Scientist: The target is a DUF309 domain-containing protein from Kurthia, possibly just one domain of it.

Target sequence: MHPMNHPAFVQFLTYFNGNQDFFECHEVLEDYWKEIAERERKHPLVGYIQLATGLYHWRRGNSRGAKTLLVRSHALLHAARTTPFAEKIDYDDLLHQIEQTRLAITEGARFETFSIGITDHLLKEMVQNEIEQLPVIDPDYLLNKHCLRDRTEVIEARELALATKQR

Starting binder: QVLTGDELADKLFDAYEEGREEGLSYDEIAKRMLEILNSAMADAEAKGVAAPQFDFDASKYSGQQVINYMRMFIFLL

In silico complex, binder last:
């Protein structure tokens, strides 16, 4: 399977382009990266993770962290331009948009996003279909997902601990 | 004693994965990860080197919430 057709990468493009849910972008790509790259920190997937986490931090007002992440994302993705992870998107435009975003952060611009252009027709159709199925999400939830999502996971962990104790 | 960003990232990933494998609670895992991070920040400060900025007040949050933020924070290292 082409690495950009993997469900996790399709989900990343869906969240990035569809509803700007950068927390979920990070979640799906970190799982994919651990699955195929054994946590190699120079892997192309890290460049995509750093893009998503950079925008997450910028939206929350952490301009310094966001700038650092976009610099690192650009370096990794530039180095990866001849890999399969560059093949199905408008990669030159992606690298340009990352650099323009870094400059906007440096100049104190208001938060803004961009879309990743998809050049492969099959991938584009899959992502468009997934975007059409995305739920409407409260902007405050998108801003604070790292805190708000945790309530469900805490409940699940407590329930597992109680079940283990009964054994 | 000053860890590189890569070394610190690996220690934090290892602490999470090892703690899950050992069956530790999320609170116990978060405590181990915070100890690693706080030690690395103290070592950097003592040596006059720039320390990673951790902008999350862990004392206000559950272990799961701390872990969720730390997994994103690792990519700053």
């Amino acid at each position: 399977m082409h690495p950009m057709n993997h469900p996790a990468f399709v989900q990343f493009l869906t969240y990035f382009n569809g509803n700007q849910d950068f927390f979920e972008c990070h979640e799906v790509l970190e799982d994919y990266w651990k699955e195929i790259a054994e946590r190699e920190r120079k892997h192309p997937l890290v460049g995509y993770i750093q893009l998503a986490t950079g925008l997450y931090h910028w939206r929350r007002g952490n301009s310094r962290g966001a700038k650092t992440l976009l610099v690192r994302s650009h370096a990794l993705l530039h180095a990866a331009r001849t890999t399969p992870f560059a093949e199905k998107i408008d990669y030159d435009d992606l690298l340009h948009q990352i650099e323009q975003t870094r400059l906007a952060i440096t100049e104190g611009a208001r938060f803004e996003t961009f879309s990743i252009g998809i050049t492969d027709h099959l991938l584009k159709e899959m992502v468009q279909n997934e975007i059409e199925q995305l739920p409407v999400i409260d902007p405050d939830y998108l801003l604070n997902k790292h805190c708000l999502r945790d309530r469900t996971e805490v409940i699940e962990a407590r329930e597992l601990a109680l079940a283990t104790k009964q054994r | 004693q000053v860890l590189t960003g890569d070394e610190l990232a690996d220690k934090l990933f290892d602490a999470y994965e090892e703690g899950r494998e050992e069956g530790l609670s999320y609170d116990e895992i978060a405590k181990r990860m915070l100890e690693i991070l706080n030690s690395a920040m103290a070592d950097a400060e003592a040596k006059g080197v720039a320390a990673p900025q951790f902008d999350f007040d862990a004392s206000k949050y559950s272990g799961q919430q701390v872990i969720n933020y730390m997994r994103m924070f690792i990519f700053l290292l």

Colleague: All structures and effects on binding here are computed predictions, not measurements.

Scientist: Would leucine in place of the binder's Ile74 be a gain or a loss for binding?

Colleague: A large predicted loss. Ile74, in helix 3, only grazes the target's Arg41, yet with leucine the binder has no reliable placement. So slight a contact doesn't explain that.

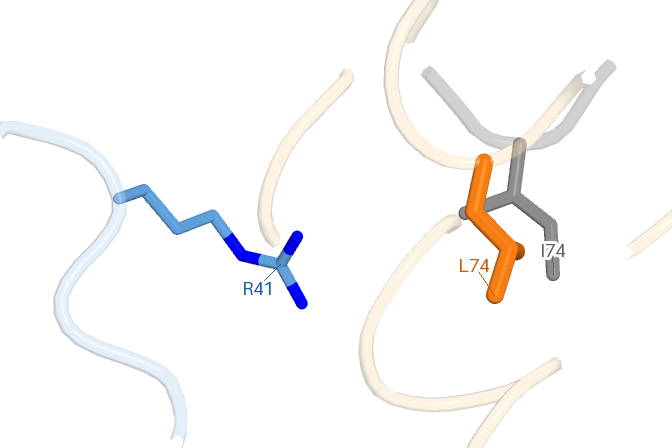
Leucine in place of Ile74 near Arg41, with the old side chain gray, the new one orange and target residues blue. Here and below, any dashes link polar atoms that lie close in one sampled model; only those that persist from model to model count as bonds in the text.

Scientist: With asparagine in place of Met72 and phenylalanine in place of Leu77, is the binder stronger or weaker?

Colleague: Much weaker in the prediction, with no dependable pose. Met72, in helix 3, nestles against the target's Phe23, His26, Thr53 and Tyr56, while the terminal Leu77 just brushes its Arg41 and Arg72. Short, polar asparagine probably suits that aromatic pocket poorly, but either mutation could be responsible.

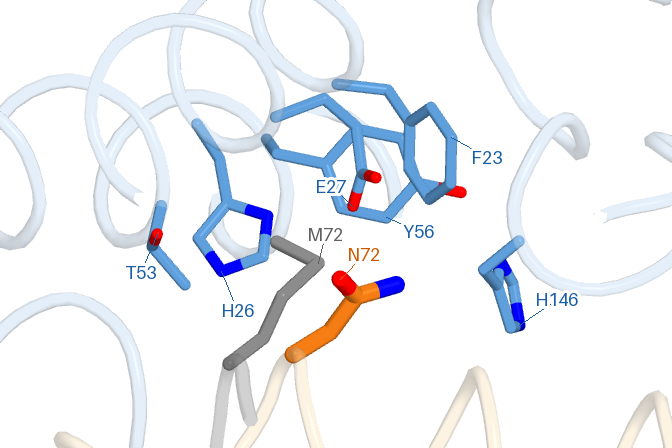
Asparagine in place of Met72, with the target's Phe23, His26, Thr53 and Tyr56.

Scientist: Tighter or looser after leucine in place of Asp6 and lysine in place of Gln64?

Colleague: Looser, as modelled, and the binder's position becomes uncertain. Asp6, in helix 1, forms a salt bridge with the target's Arg41, which leucine cannot do. Gln64, in helix 3, rests on the target's Asp150. Losing the bridge may matter, though this step doesn't separate the two mutations.

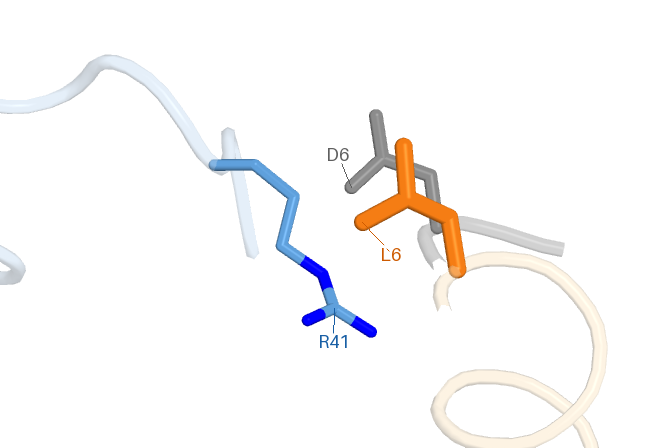
Leucine in place of Asp6, beside the target's Arg41.

Scientist: Is it true or false that arginine in place of Glu17 binds more poorly than the parent sequence?

Colleague: True, by a wide predicted margin. Glu17, in helix 1, pairs with the target's Arg39, and the variant has no trustworthy pose. Reversing the charge presumably turns attraction into repulsion.

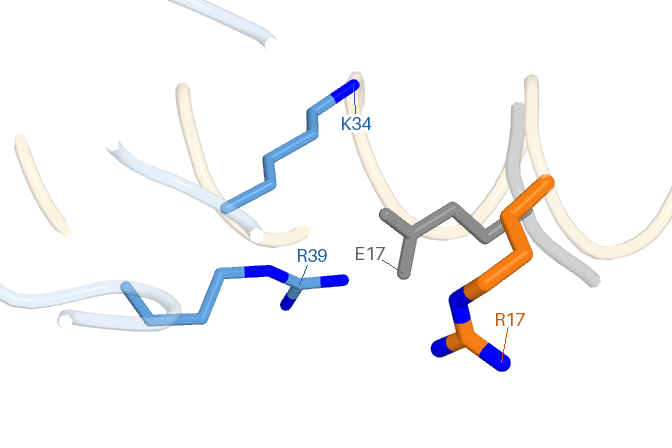
Arginine in place of Glu17, with the target's Lys34 and Arg39.

Scientist: Should glutamine in place of Leu76 be avoided?

Colleague: No, it greatly boosts predicted binding, and this becomes the parent sequence. Leu76, at the end of helix 3, lies against the target's Gly65, Thr68 and Leu69. Glutamine keeps the Leu69 contact and a backbone hydrogen bond to the target's Arg72. A polar side chain may be more comfortable beside that arginine, but no new contact accounts for the gain.

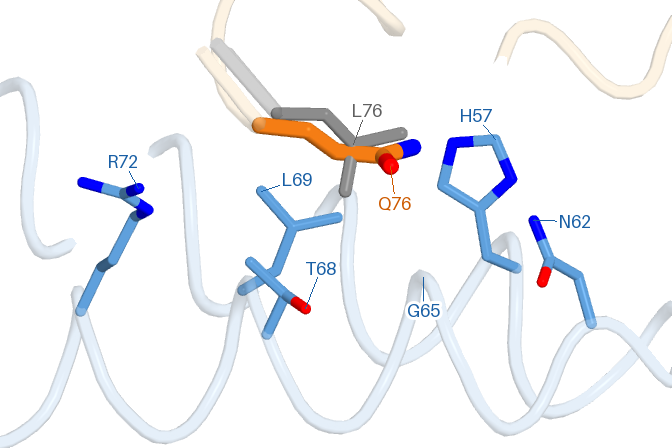
Glutamine in place of Leu76, with the target's Gly65, Thr68, Leu69 and Arg72.

Scientist: Which way does binding move with glutamate in place of Gln64 and phenylalanine in place of Met72?

Colleague: Sharply downward in the prediction, leaving no convincing pose. Gln64 now only skims the target's Asp150, which glutamate might repel. A rigid ring may also fit Met72's pocket less well than flexible methionine. Either could contribute.

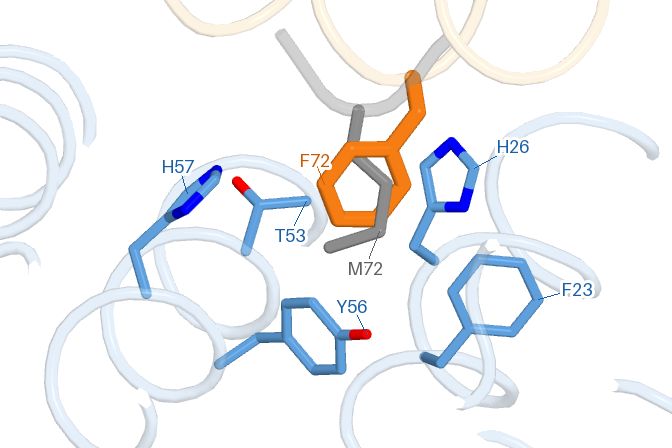
Phenylalanine in place of Met72, with the target's Phe23, His26, Thr53 and Tyr56.

Scientist: Would glutamate in place of Phe13, with arginine in place of Gln64, be a gain or a loss?

Colleague: A predicted loss. Phe13, in helix 1, packs against the target's Trp33 and Arg39. Glutamate gives up Trp33 and bridges to the target's Lys34, but sits near its like-charged Glu30. The new arginine leans on the target's Asp150 without a salt bridge. Elsewhere, the binder's Arg71 loses its bridge to Glu27, and Gln76 its backbone hydrogen bond. Lost aromatic packing is a plausible cause, though not an isolated one.

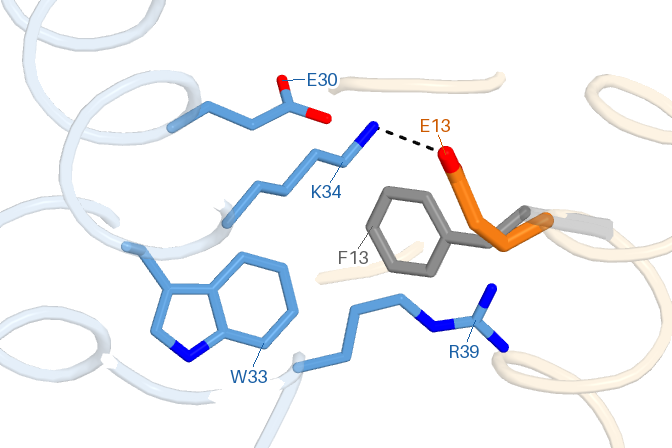
Glutamate in place of Phe13, with the target's Glu30, Trp33, Lys34 and Arg39.

Scientist: Does glutamate in place of Phe56 make a stronger or weaker binder?

Colleague: Weaker, as computed. This binder loop residue trades a glancing contact with the target's His146 for an equally faint one with its Arg60. The pose shifts, and the binder's Glu17 loses a salt bridge to the target's Lys34. The new charge apparently earns too little to compensate.

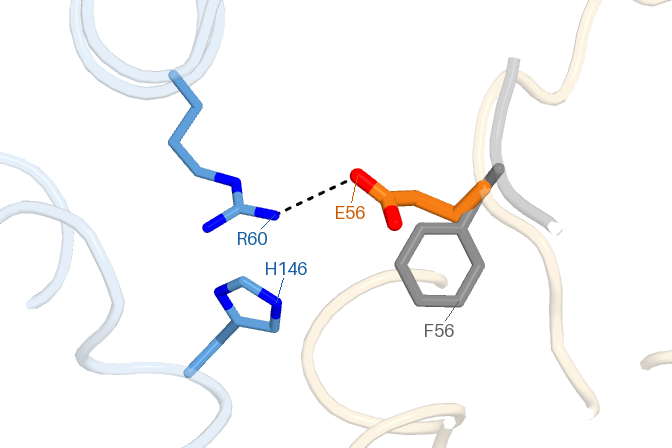
Glutamate in place of Phe56, with the target's Arg60 and His146.

Scientist: Tighter or looser with lysine in place of Glu21?

Colleague: Looser, the prediction says. Neither residue at this helix 1 position touches the target consistently, so contacts offer no explanation.

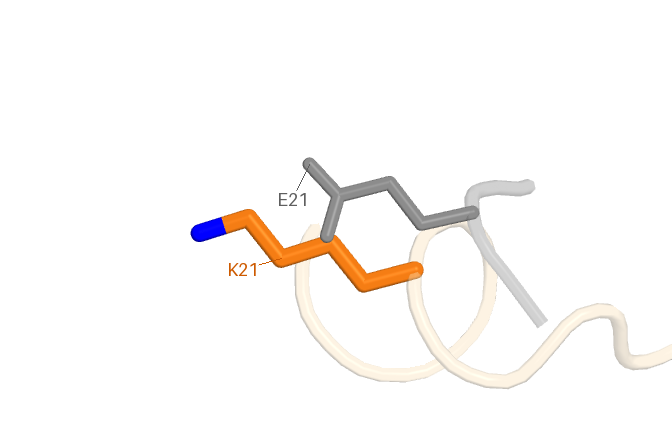
Lysine in place of Glu21, with no target residue close enough to draw.

Scientist: True or false: aspartate in place of the binder's Tyr26 binds more poorly than the parent sequence?

Colleague: False, predicted binding is comparable. This helix 2 position has no lasting target contact either way. The binder's Ile74 gains a backbone hydrogen bond to the target's Arg41, without evident benefit, and the parent sequence stays.

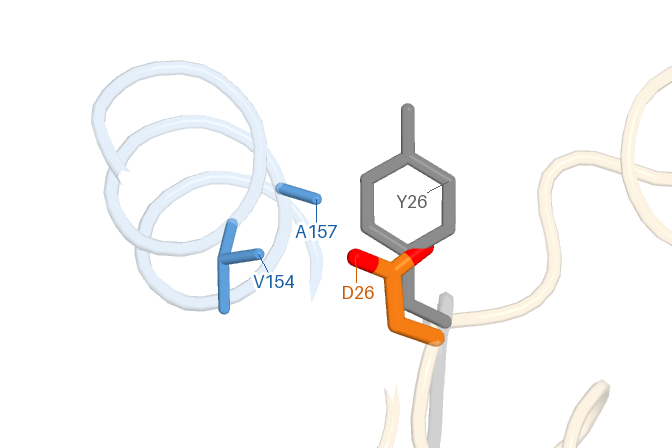
Aspartate in place of Tyr26, with the target's Val154 and Ala157.

Scientist: Should glutamate in place of Gly23 be avoided?

Colleague: Yes, modelled binding drops. Neither residue holds a contact with the target. Glycine allows backbone angles that other residues resist, so the loop between the binder's first two helices may need it, but that is conjecture.

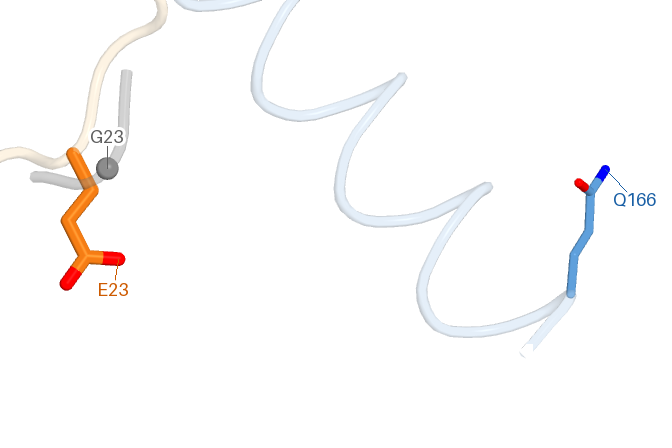
Glutamate in place of Gly23, with the target's Gln166.

Scientist: Which direction does binding take with isoleucine in place of Leu24?

Colleague: No real change is predicted, so the mutation isn't kept. Neither side chain in this loop position engages the target steadily. Adjustments elsewhere, including a hydrogen bond from the binder's Tyr69 to the target's Asn62, bring no net advantage.

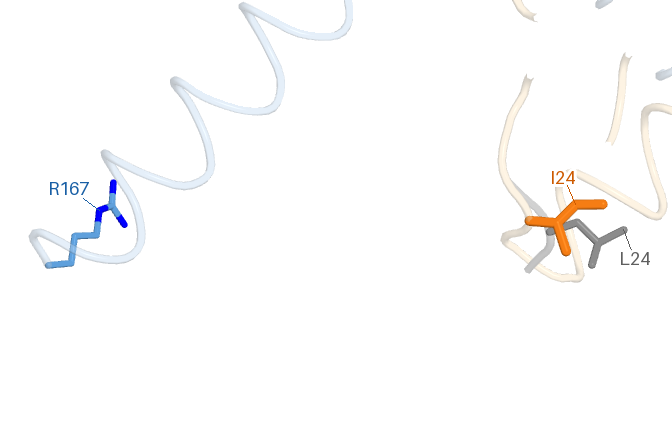
Isoleucine in place of Leu24, with the target's Arg167.

Scientist: Would glutamate in place of Phe56, together with threonine in place of Ala58, be a gain or a loss?

Colleague: A predicted gain, and both enter the parent sequence. Where Phe56 only brushed the target's His146, glutamate now forms a salt bridge with its Arg60. The binder's Tyr61 also packs against His146 and hydrogen-bonds to it. Position 58 has no regular target contact before or after. Since the glutamate alone did worse, threonine may help arrange the loop so that the bridge forms, although we haven't seen threonine on its own.

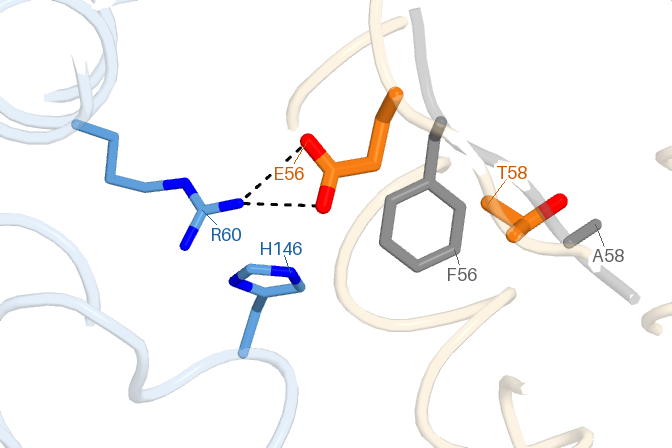
Glutamate in place of Phe56 and threonine in place of Ala58, with the target's Arg60 and His146.

Scientist: Stronger or weaker with isoleucine in place of Met41?

Colleague: Stronger, as modelled, so it is carried forward too. Neither residue at this helix 2 position makes steady target contact. However, the binder's Arg71 gains a backbone hydrogen bond with the target's His26, and its Glu17 no longer sits close to the target's like-charged Glu38. The effect seems indirect, perhaps through packing within the binder.

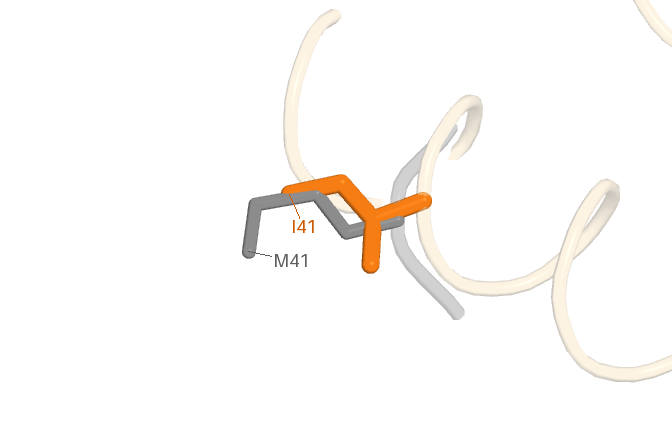
Isoleucine in place of Met41, with no target residue near enough to show.

Scientist: Tighter or looser after methionine in place of Phe13 and tyrosine in place of Arg71?

Colleague: Looser, by prediction. Phe13 touches the target's Glu30, Trp33 and Arg39, and methionine retains only Arg39. Arg71, in helix 3, bridges to the target's Glu27 and Glu30. Tyrosine packs on Glu30 and Lys34 and removes a like-charge encounter with that lysine, but forfeits both bridges and the His26 hydrogen bond. Both mutations shed contacts, so I can't apportion the loss.

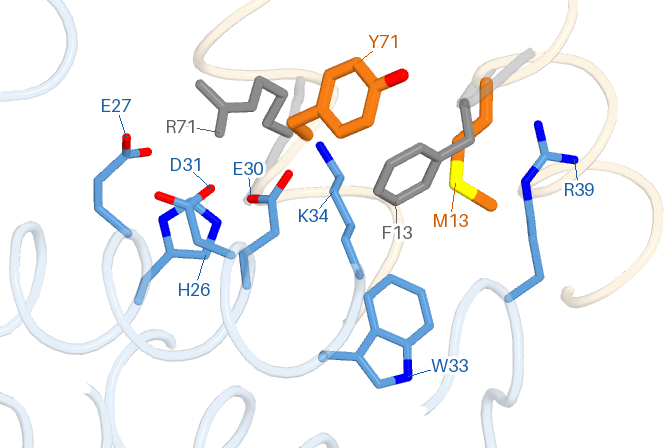
Tyrosine in place of Arg71 and methionine in place of Phe13, with the target's Glu27, Glu30, Trp33, Lys34 and Arg39.

Scientist: True or false: tyrosine in place of Met72 binds more poorly than the parent sequence?

Colleague: True, and the predicted drop is large. Tyrosine keeps methionine's contacts with the target's Phe23, His26, Thr53 and Tyr56, even adding a hydrogen bond to the Phe23 backbone. But it loses the target's His146, while the binder's Asn68 stops packing on Phe23 and His146, and Gln64 leaves Asp150. I infer that the bulky ring disturbs the seating of helix 3.

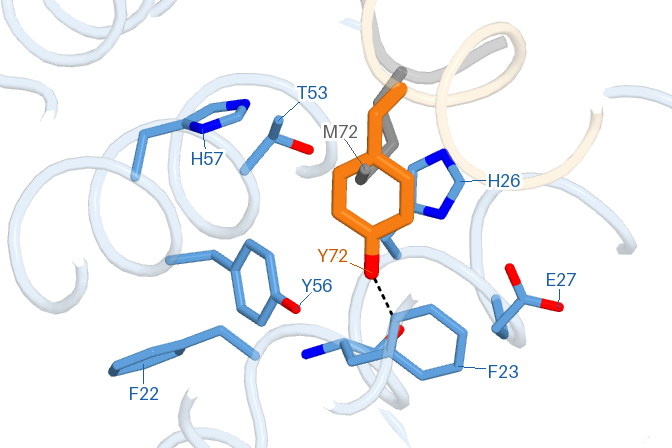
Tyrosine in place of Met72, with the target's Phe23, His26, Thr53 and Tyr56.

Scientist: Which design comes out best overall?

Colleague: The one with glutamine in place of Leu76, glutamate in place of Phe56, threonine in place of Ala58 and isoleucine in place of Met41. It is predicted to bind far better than the start, with a confidently modelled interface.

Final sequence: QVLTGDELADKLFDAYEEGREEGLSYDEIAKRMLEILNSAIADAEAKGVAAPQFDEDTSKYSGQQVINYMRMFIFQL

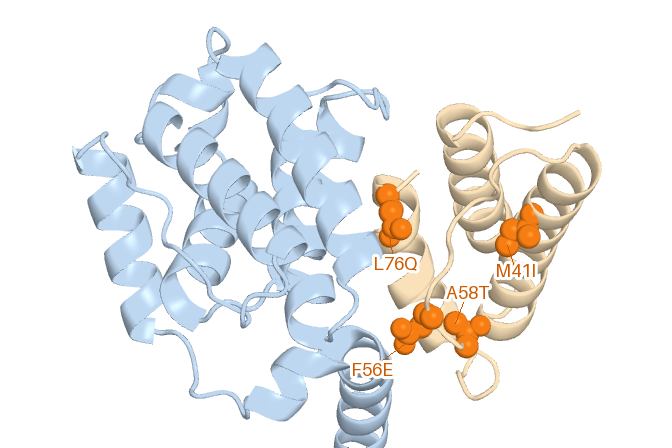
The final complex, with the target pale blue, the binder pale orange and side chains that differ from the start as orange spheres.

Scientist: What does this target want from a binder?

Colleague: The predictions favor a nonpolar core ringed by complementary charges. The binder's flexible Met72 fits among the target's Phe23, His26, Thr53 and Tyr56, while the aromatic Phe13 and Phe75 pack against its Trp33.

Acidic side chains meet the target's arginines: the binder's Asp6 pairs with Arg41, its Asp10, Asp14 and Glu17 with Arg39, its Asp55 with Arg64, and its Glu56, favored when Thr58 accompanies it, with Arg60. The binder's Arg71 supplies the opposite charge for the target's Glu27 and Glu30. Polar Gln76 suits the end of helix 3, and the binder's Tyr61 and Asn68 hydrogen-bond around the target's His146.

The predictions argue against a bulky ring at binder position 72, positive charge at 17 or 21, leucine at 74 and glutamate at 23. Replacing Asp6, Phe13, Gln64 or Arg71 also looks risky, though each changed only alongside another mutation. Finally, they favor Ile41, a reminder that residues without target contacts can still matter.